# Side-chain edits in a minibinder against holo-[acyl-carrier-protein] synthase

The binder covered a largely helical surface of holo-[acyl-carrier-protein] synthase from Pseudomonadota, where hydrophobic side chains lay among arginines and lysines beside a loop. All structures and outcomes were computed predictions, and none was confirmed by experiment.

Target sequence: MIFGIGTDICDIRRLRATYARRGERFAEKVLGPQELEVFRYRLAKVEARGLSYLATRFSAKEAFSKAIGTGMRTPMSWRACQILNARSGKPEIRLHGPLAAWFEAQGLRAHVSVTDETDYAASFVVVETQET

Starting binder, 93 residues: NEEEERVREVVEMALNFFDELVIRAELGMTEESRRSLREHRRDIIEELRQMPPDQRDRIYEVVRADLLEEYGDDPAILELVLRILREIFAEVQ

Backbone model:
């Protein structure tokens, strides 16, 4: 059964301007440790690809916060929710700390899709109850 | 031990609120994000109202210290977050 859904669109141009002002400290507020490694790698190769990665993760975490109904309020936080690629290359939601415990206790499962273009990143999250 | 855990939970709640506030101030506000921030702020105030004054004072000082460390090199953002912190604690009364 569908527990909730969320969507978000992120303007990469505004995110680029923010990154120019605050640098890596901004990325560190949004990204967990594994995401930061990917971000840094992509940013070093092509800045636009790094910024698109950051925007997709920002967007996906916003969408997830909407899908679970809390918004960015405890137990939800930016770094407690990581969007990491599986071996297939498919993005997956990985939760940590109290958020992970809460999500598991609720018997929930999440699905995420992300996309980006030149100026925008978009994401969709579906959260469902796990049926027994 | 329970008292300290509750203080830490409310500090984390407050710091998450300020992270969201600053990120949204820089990336853009929507009606939905304004509502989410208002609801988050209300949750913090309600938690603080249920706590003794000495715990509120501890939470204020810990959050203030973190905001100074995090945003001290950006006077405009620092002014914003410290003003809102003071407004939240004034509203608790």
């Amino acid at each position: 059964m569908i527990f909730g859904i969320g969507t978000d669109i992120c303007d990469i141009r505004r995110l680029r301007a923010t990154y120019a002002r605050r640098g890596e400290r901004f990325a560190e507020k949004v990204l967990g440790p594994q995401e930061l490694e990917v971000f840094r790698y992509r940013l070093a190769k092509v800045e636009a690809r790094g910024l698109s990665y950051l925007a997709t993760r920002f967007s996906a975490k916003e969408a997830f916060s909407k899908a679970i109904g809390t918004g960015m309020r405890t137990p939800m936080s930016w770094r407690a929710c990581q969007i990491l690629n599986a071996r297939s290359g498919k993005p997956e939601i990985r939760l940590h700390g109290p958020l992970a415990a809460w999500f598991e206790a609720q018997g929930l499962r999440a699905h995420v899709s992300v996309t980006d273009e030149t100026d925008y990143a978009a994401s969709f999250v579906v959260v469902e109850t796990q049926e027994t | 031990n329970e008292e300290e855990e509750r203080v830490r939970e409310v500090v984390e709640m407050a710091l998450n609120f300020f992270d969201e506030l600053v990120i949204r101030a820089e990336l853009g506000m929507t009606e939905e994000s304004r509502r989410s921030l208002r609801e988050h702020r209300r949750d913090i105030i309600e938690e603080l109202r249920q706590m003794p004054p000495d715990q509120r004072d501890r939470i204020y000082e810990v959050v203030r210290a973190d905001l100074l460390e995090e945003y001290g090199d950006d006077p405009a953002i620092l002014e914003l977050v410290l003003r809102i912190l003071r407004e939240i604690f004034a509203e608790v009364q």

The binder's first helix lay across the hydrophobic residues, its second faced the target loop around Arg73, and its third reached target Arg25 and Lys29. Each mutant was made from and compared with the best design so far, called the reference.

## Glu70Asp

Binder Glu70, in the third helix, formed salt bridges with target Arg25 and Lys29 and a backbone hydrogen bond to Arg25. The predicted verdict on Glu70Asp was essentially unchanged binding, and the edit was not kept. The shorter acid retained the Lys29 pairing and the backbone bond but lost the Arg25 salt bridge, suggesting that this bridge contributed little.

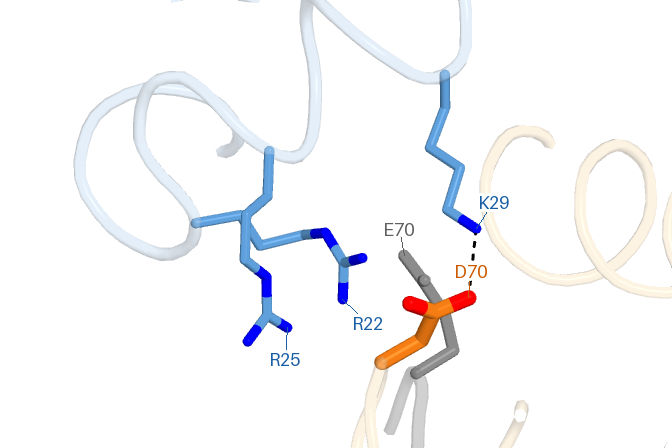
Glu70Asp, with the old side chain in gray, the new one in orange, and target Arg22, Arg25 and Lys29 in blue. These views use one predicted model apiece and draw its polar contacts as dashes; the discussion ignores those that don't recur across predictions.

## Glu70Tyr

This edit replaced the same acid, paired with target Arg25 and Lys29, with an uncharged aromatic residue. In short, Glu70Tyr likely made no difference to predicted binding, and the reference stood. Tyr70 rested against both residues and hydrogen-bonded to the Arg25 backbone. Either these contacts offset the lost salt bridges, or the charge mattered little here.

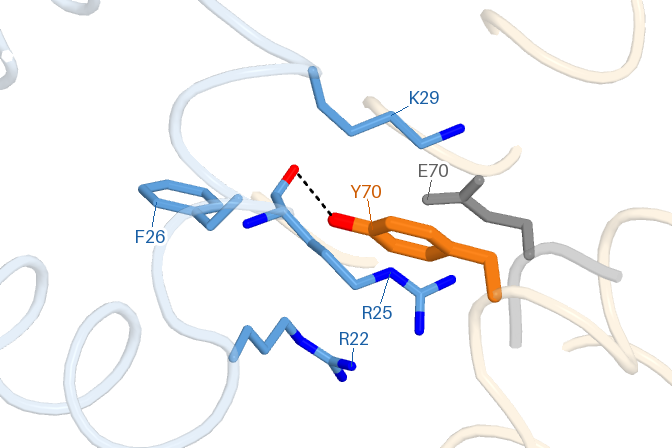
Glu70Tyr with target Arg22, Arg25, Phe26 and Lys29.

## Gln50Lys

Binder Gln50, in the second helix, had no consistent contact with the target. Gln50Lys was expected to leave the complex about as stable as before and was not adopted. Lysine found no steady partner either, which probably explained why its positive charge was tolerated against so basic a site.

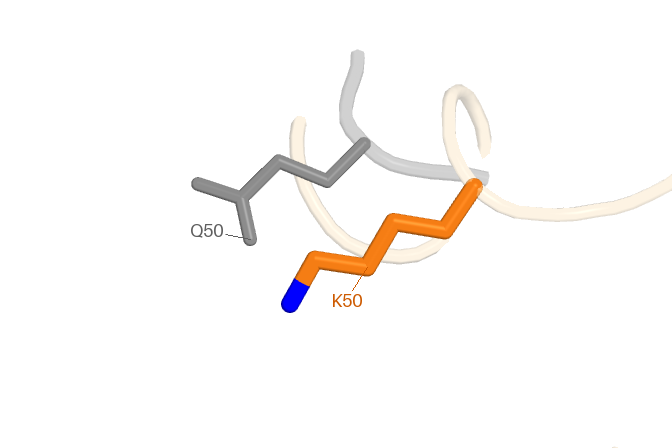
Gln50Lys, with no target residue near enough to draw.

## His40Ala

Binder His40, in the second helix, leaned on target Arg73. For His40Ala, the computed verdict was little change in binding, so histidine stayed. Alanine still touched Arg73, and binder Ser36 gained a hydrogen bond to the backbone of target Met72, while binder Glu20 came near the like charge of target Glu62. The histidine ring appeared dispensable in this reference.

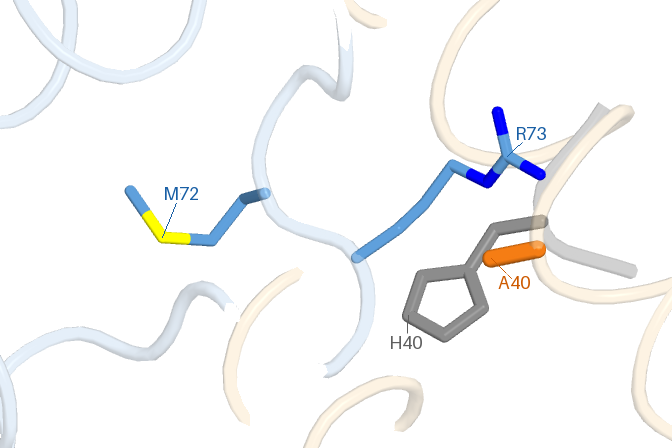
His40Ala with target Met72 and Arg73.

## Ser36Ile and His40Asp

In the binder's second helix, Ser36 grazed target Gly71, Met72 and Arg73, and His40 lay against Arg73. The short version for Ser36Ile with His40Asp was a prediction of worse binding, and both were discarded. The mutant could not be placed reliably on the target, leaving no contacts to interpret. A branched isoleucine may have crowded the loop, or aspartate may have suited it poorly.

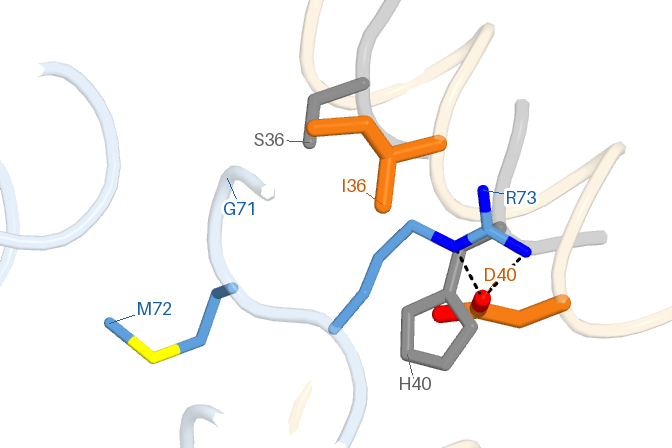
Ser36Ile and His40Asp with target Gly71, Met72 and Arg73.

## His40Met and Glu70Asp

This mutant changed binder His40, beside target Arg73, and binder Glu70, paired with target Arg25 and Lys29. Together, His40Met and Glu70Asp were expected to leave the complex much as it was, and neither was retained. Met40 reached target Met72 as well as Arg73, while Asp70 again lacked the Arg25 salt bridge. Since Glu70Asp alone had been neutral, methionine's wider contact seemed to add little.

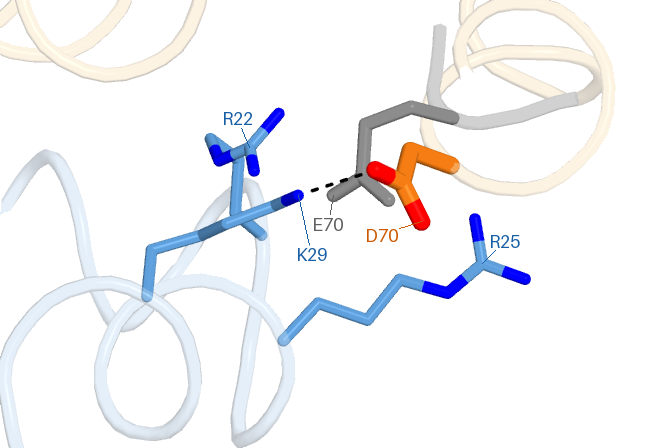
Glu70Asp in the double mutant, with target Arg22, Arg25 and Lys29.

## Leu27Phe

Binder Leu27, in the first helix, nestled among target Arg14, Leu15, Phe26 and Phe58, with a backbone hydrogen bond to Arg14. The verdict on Leu27Phe was improved predicted binding, and this mutant became the reference.

Phe27 touched the same residues without that bond, and its larger ring plausibly filled the partly aromatic patch better. Elsewhere, binder Asn16 and Glu20 gained hydrogen bonds to target Thr74 and Trp78, respectively, while the third helix lost some packing. A shift in the binder's seating may therefore have contributed.

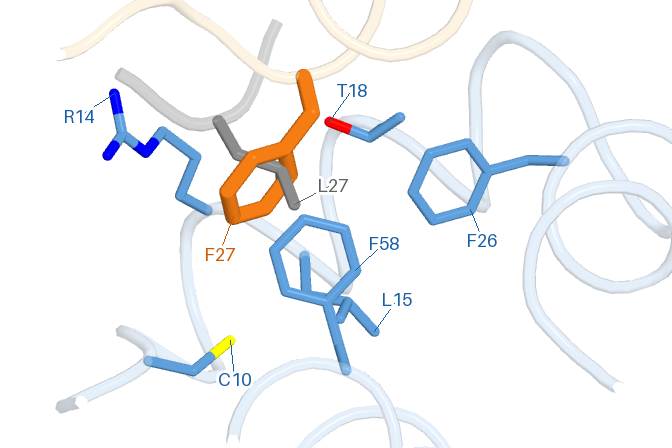
Leu27Phe with target Cys10, Arg14, Leu15, Thr18, Phe26 and Phe58.

## Ile23Trp

One helical turn from Phe27, binder Ile23 contacted target Lys29, Phe58 and Trp78. In brief, Ile23Trp was predicted to bind far worse and was rejected. Tryptophan kept those neighbors and added target Phe26 and Val30. However, binder Asn16 lost its bond to target Thr74, and binder Glu20 left target Met72 and approached target Glu62. The bulky indole may have fitted only by displacing the surrounding interface.

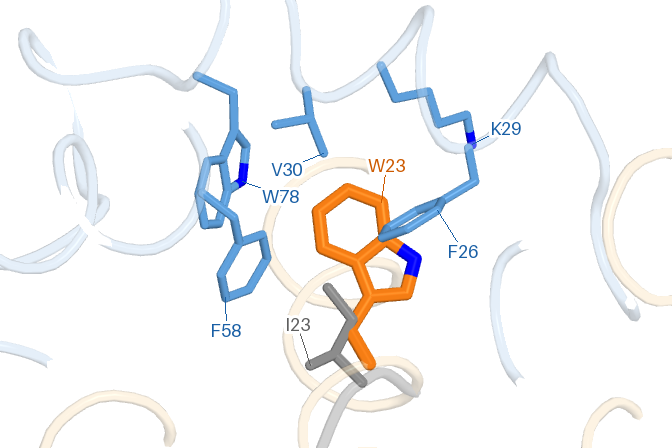
Ile23Trp with target Phe26, Lys29, Val30, Phe58 and Trp78, the old binder overlaid on the new pose.

## Glu20Trp and His40Asp

Binder Glu20, in the first helix, touched target Met72 and hydrogen-bonded to target Trp78. Binder His40 now met target Arg73 and bonded to the side chain and backbone of target Thr74. Glu20Trp with His40Asp was expected to weaken the complex greatly, and the reference stood.

Trp20 retained only Met72, and Asp40 only Arg73. Losing the hydrogen bonds was a plausible cause. Both mutants containing His40Asp had fared poorly, but neither isolated its effect.

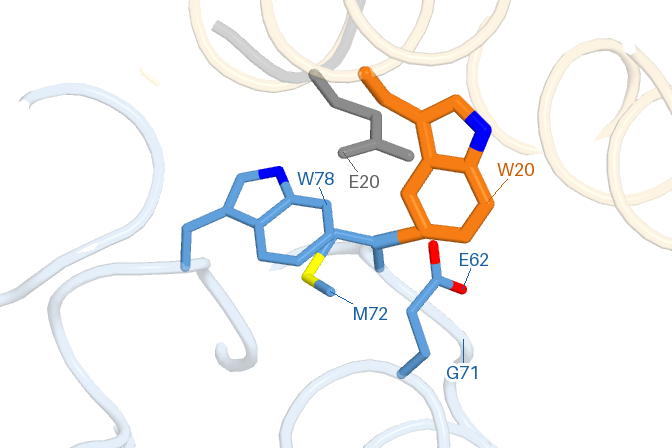
Glu20Trp with target Glu62, Gly71, Met72 and Trp78.

## Ile23Ala

This edit trimmed binder Ile23, which lay against target Lys29, Phe58 and Trp78, to a methyl side chain. The modelled verdict on Ile23Ala was sharply reduced binding, so isoleucine remained. Alanine only brushed Phe58, and hydrogen bonds from binder Asn16, Glu20 and Glu26 were lost. Together with the tryptophan result, this suggested that position 23 needed hydrophobic bulk within a limited size range.

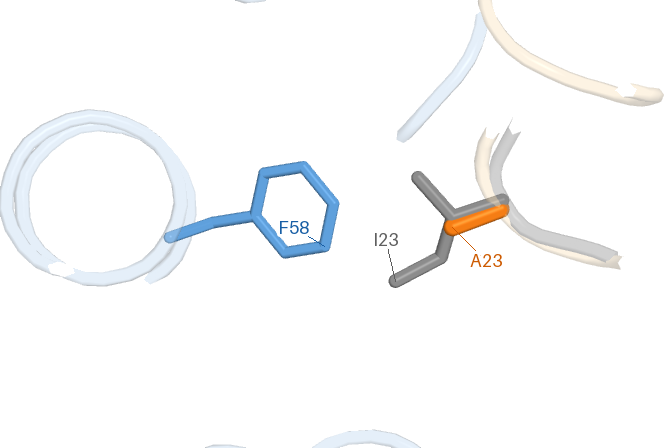
Ile23Ala with target Phe58, the old binder overlaid on the new pose.

## Asn16Leu

Binder Asn16, in the first helix, hydrogen-bonded to target Thr74. Put briefly, Asn16Leu gave worse predicted binding and was dropped. Leucine settled against target Ser77, and binder Asp19 lost a salt bridge to target Arg79. Leucine is similar in size to asparagine but has no polar group, so the missing hydrogen bond was a likely reason.

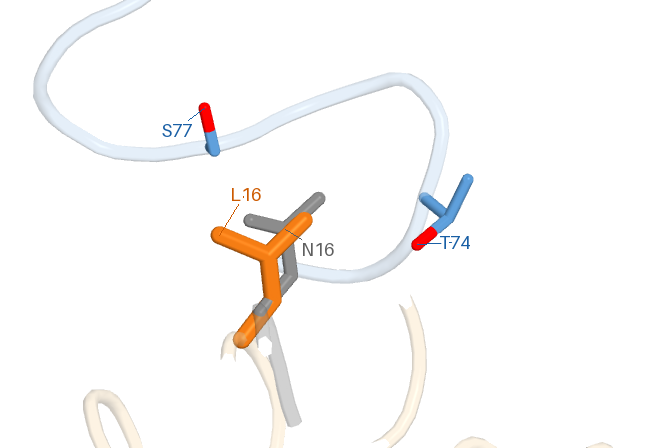
Asn16Leu with target Thr74 and Ser77.

## Glu20Val and Ile23Phe

Binder Glu20 contacted target Met72 and Trp78, hydrogen-bonding to the latter, while binder Ile23 met target Lys29, Phe58 and Trp78. Glu20Val with Ile23Phe was expected to strengthen the complex, and both joined Leu27Phe in the reference.

Val20 kept the packing with Met72 and Trp78, and Phe23 sat among target Phe26, Phe58 and Trp78. Binder Asn16 also gained a hydrogen bond to the backbone of target Met76. Phenylalanine may have matched the aromatic cluster without tryptophan's excess bulk, and valine may have helped by removing an acid near target Glu62. Neither edit was tested alone, so the gain belonged to the pair.

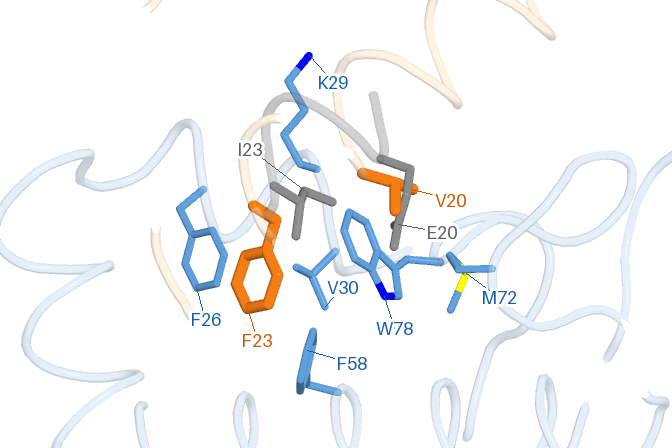
Ile23Phe and Glu20Val with target Phe26, Lys29, Val30, Phe58, Met72 and Trp78.

## Glu70Asp revisited

In this reference, binder Glu70 lay against target Lys29, formed a salt bridge with it and made a backbone hydrogen bond to target Arg25. The verdict on Glu70Asp was again roughly unchanged predicted binding, and glutamate stayed. Aspartate gave up the packing but preserved the polar interactions, consistent with a tolerant position.

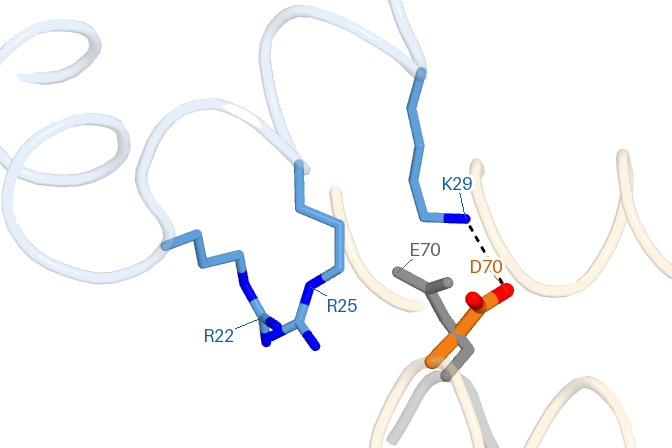
Glu70Asp beside target Arg22, Arg25 and Lys29.

## Glu26Asp and Glu70Asp

This mutant shortened binder Glu26, a first-helix residue salt-bridged to target Arg21 and Arg22, and binder Glu70, beside target Arg25 and Lys29. The short version for Glu26Asp with Glu70Asp was weaker computed binding, and the pair was set aside.

The salt bridges survived, but Asp70 lost the backbone bond to Arg25, and binder Val20 parted from target Trp78. Because Glu70Asp alone had been neutral, the shorter reach at position 26 was the likelier cause.

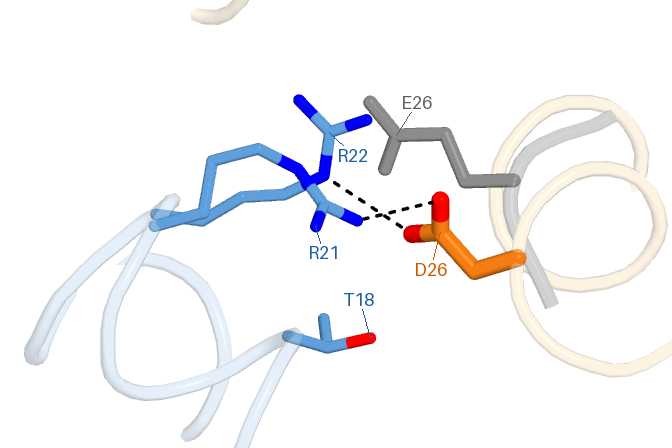
Glu26Asp in the double mutant, with target Thr18, Arg21 and Arg22.

## Glu26Asp

Here binder Glu26, the partner of target Arg21 and Arg22, was shortened on its own. Glu26Asp was expected to weaken the complex severely and was not kept.

Asp26 still paired with both arginines, but binder Val20 again lost target Trp78, and binder Ser36 lost its bond to the backbone of target Thr70. Holding the salt bridges with a shorter side chain may have pulled the binder out of position. The contacts did not explain why this mutant fared worse than the double.

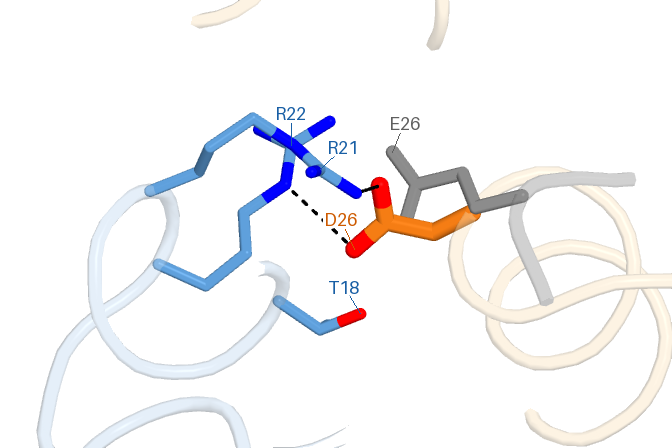
Glu26Asp with target Thr18, Arg21 and Arg22.

## Phe17Arg and Glu70Asp

Binder Phe17, in the first helix, made no lasting target contact, whereas binder Glu70 engaged target Arg25 and Lys29. The predicted verdict on Phe17Arg with Glu70Asp was greatly reduced binding, and the reference stood. No dependable bound arrangement emerged. Given the tolerance of Glu70Asp alone, arginine was the likelier culprit, perhaps because Phe17 supported the binder's own hydrophobic core.

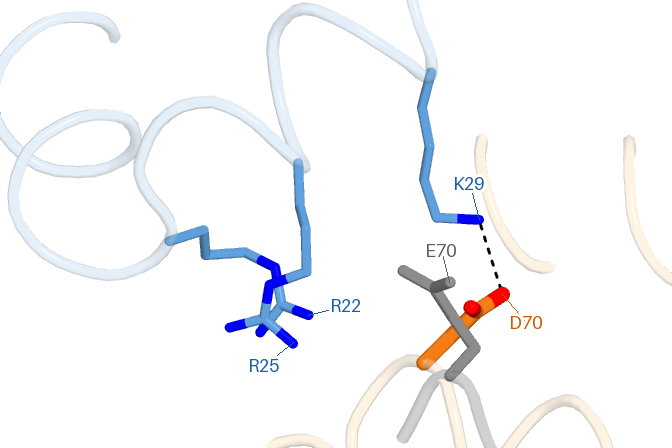
The Glu70Asp edit of this mutant, with target Arg22, Arg25 and Lys29.

## The resulting design and the target's preferences

The best design carried Glu20Val, Ile23Phe and Leu27Phe. It was predicted to bind far better than the starting binder, and its interface was modelled with confidence.

Final sequence: NEEEERVREVVEMALNFFDVLVFRAEFGMTEESRRSLREHRRDIIEELRQMPPDQRDRIYEVVRADLLEEYGDDPAILELVLRILREIFAEVQ

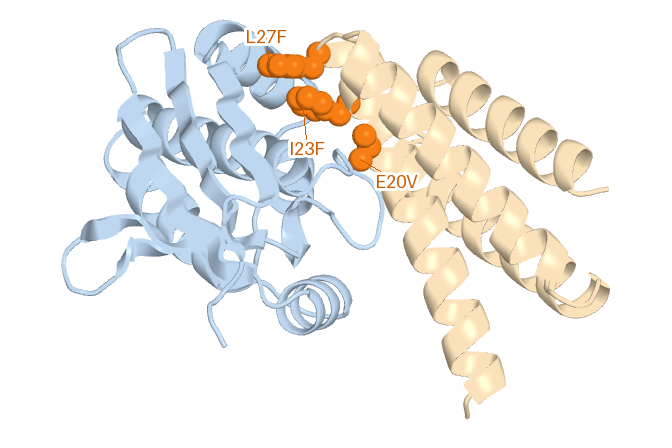
The whole final complex, with the target in pale blue, the binder in pale orange, and the Glu20Val, Ile23Phe and Leu27Phe side chains as orange spheres.

The predictions favored a hydrophobic ridge along the binder's first helix. Phe27 lay against target Arg14 and Leu15, while the jointly introduced Val20 and Phe23 covered target Met72 and the aromatic cluster of Phe26, Phe58 and Trp78.

Around that ridge, they favored a hydrogen-bonding asparagine at binder position 16 and the full length of glutamate at 26. The binder also kept complementary charges that were never varied: Asp19 faced target Lys29, Arg24 faced target Glu62, Glu39 and Asp43 faced target Arg73, and Asp73 faced target Arg25. Binder positions 50 and 70 tolerated the single edits tried. Position 40 accepted alanine or methionine early on, before its histidine was seen bonding to target Thr74.

The predictions argued against alanine or tryptophan at binder position 23, leucine at 16 and aspartate at 26. Less certainly, because they appeared only in double mutants, they also disfavored arginine at 17, tryptophan at 20, isoleucine at 36 and aspartate at 40.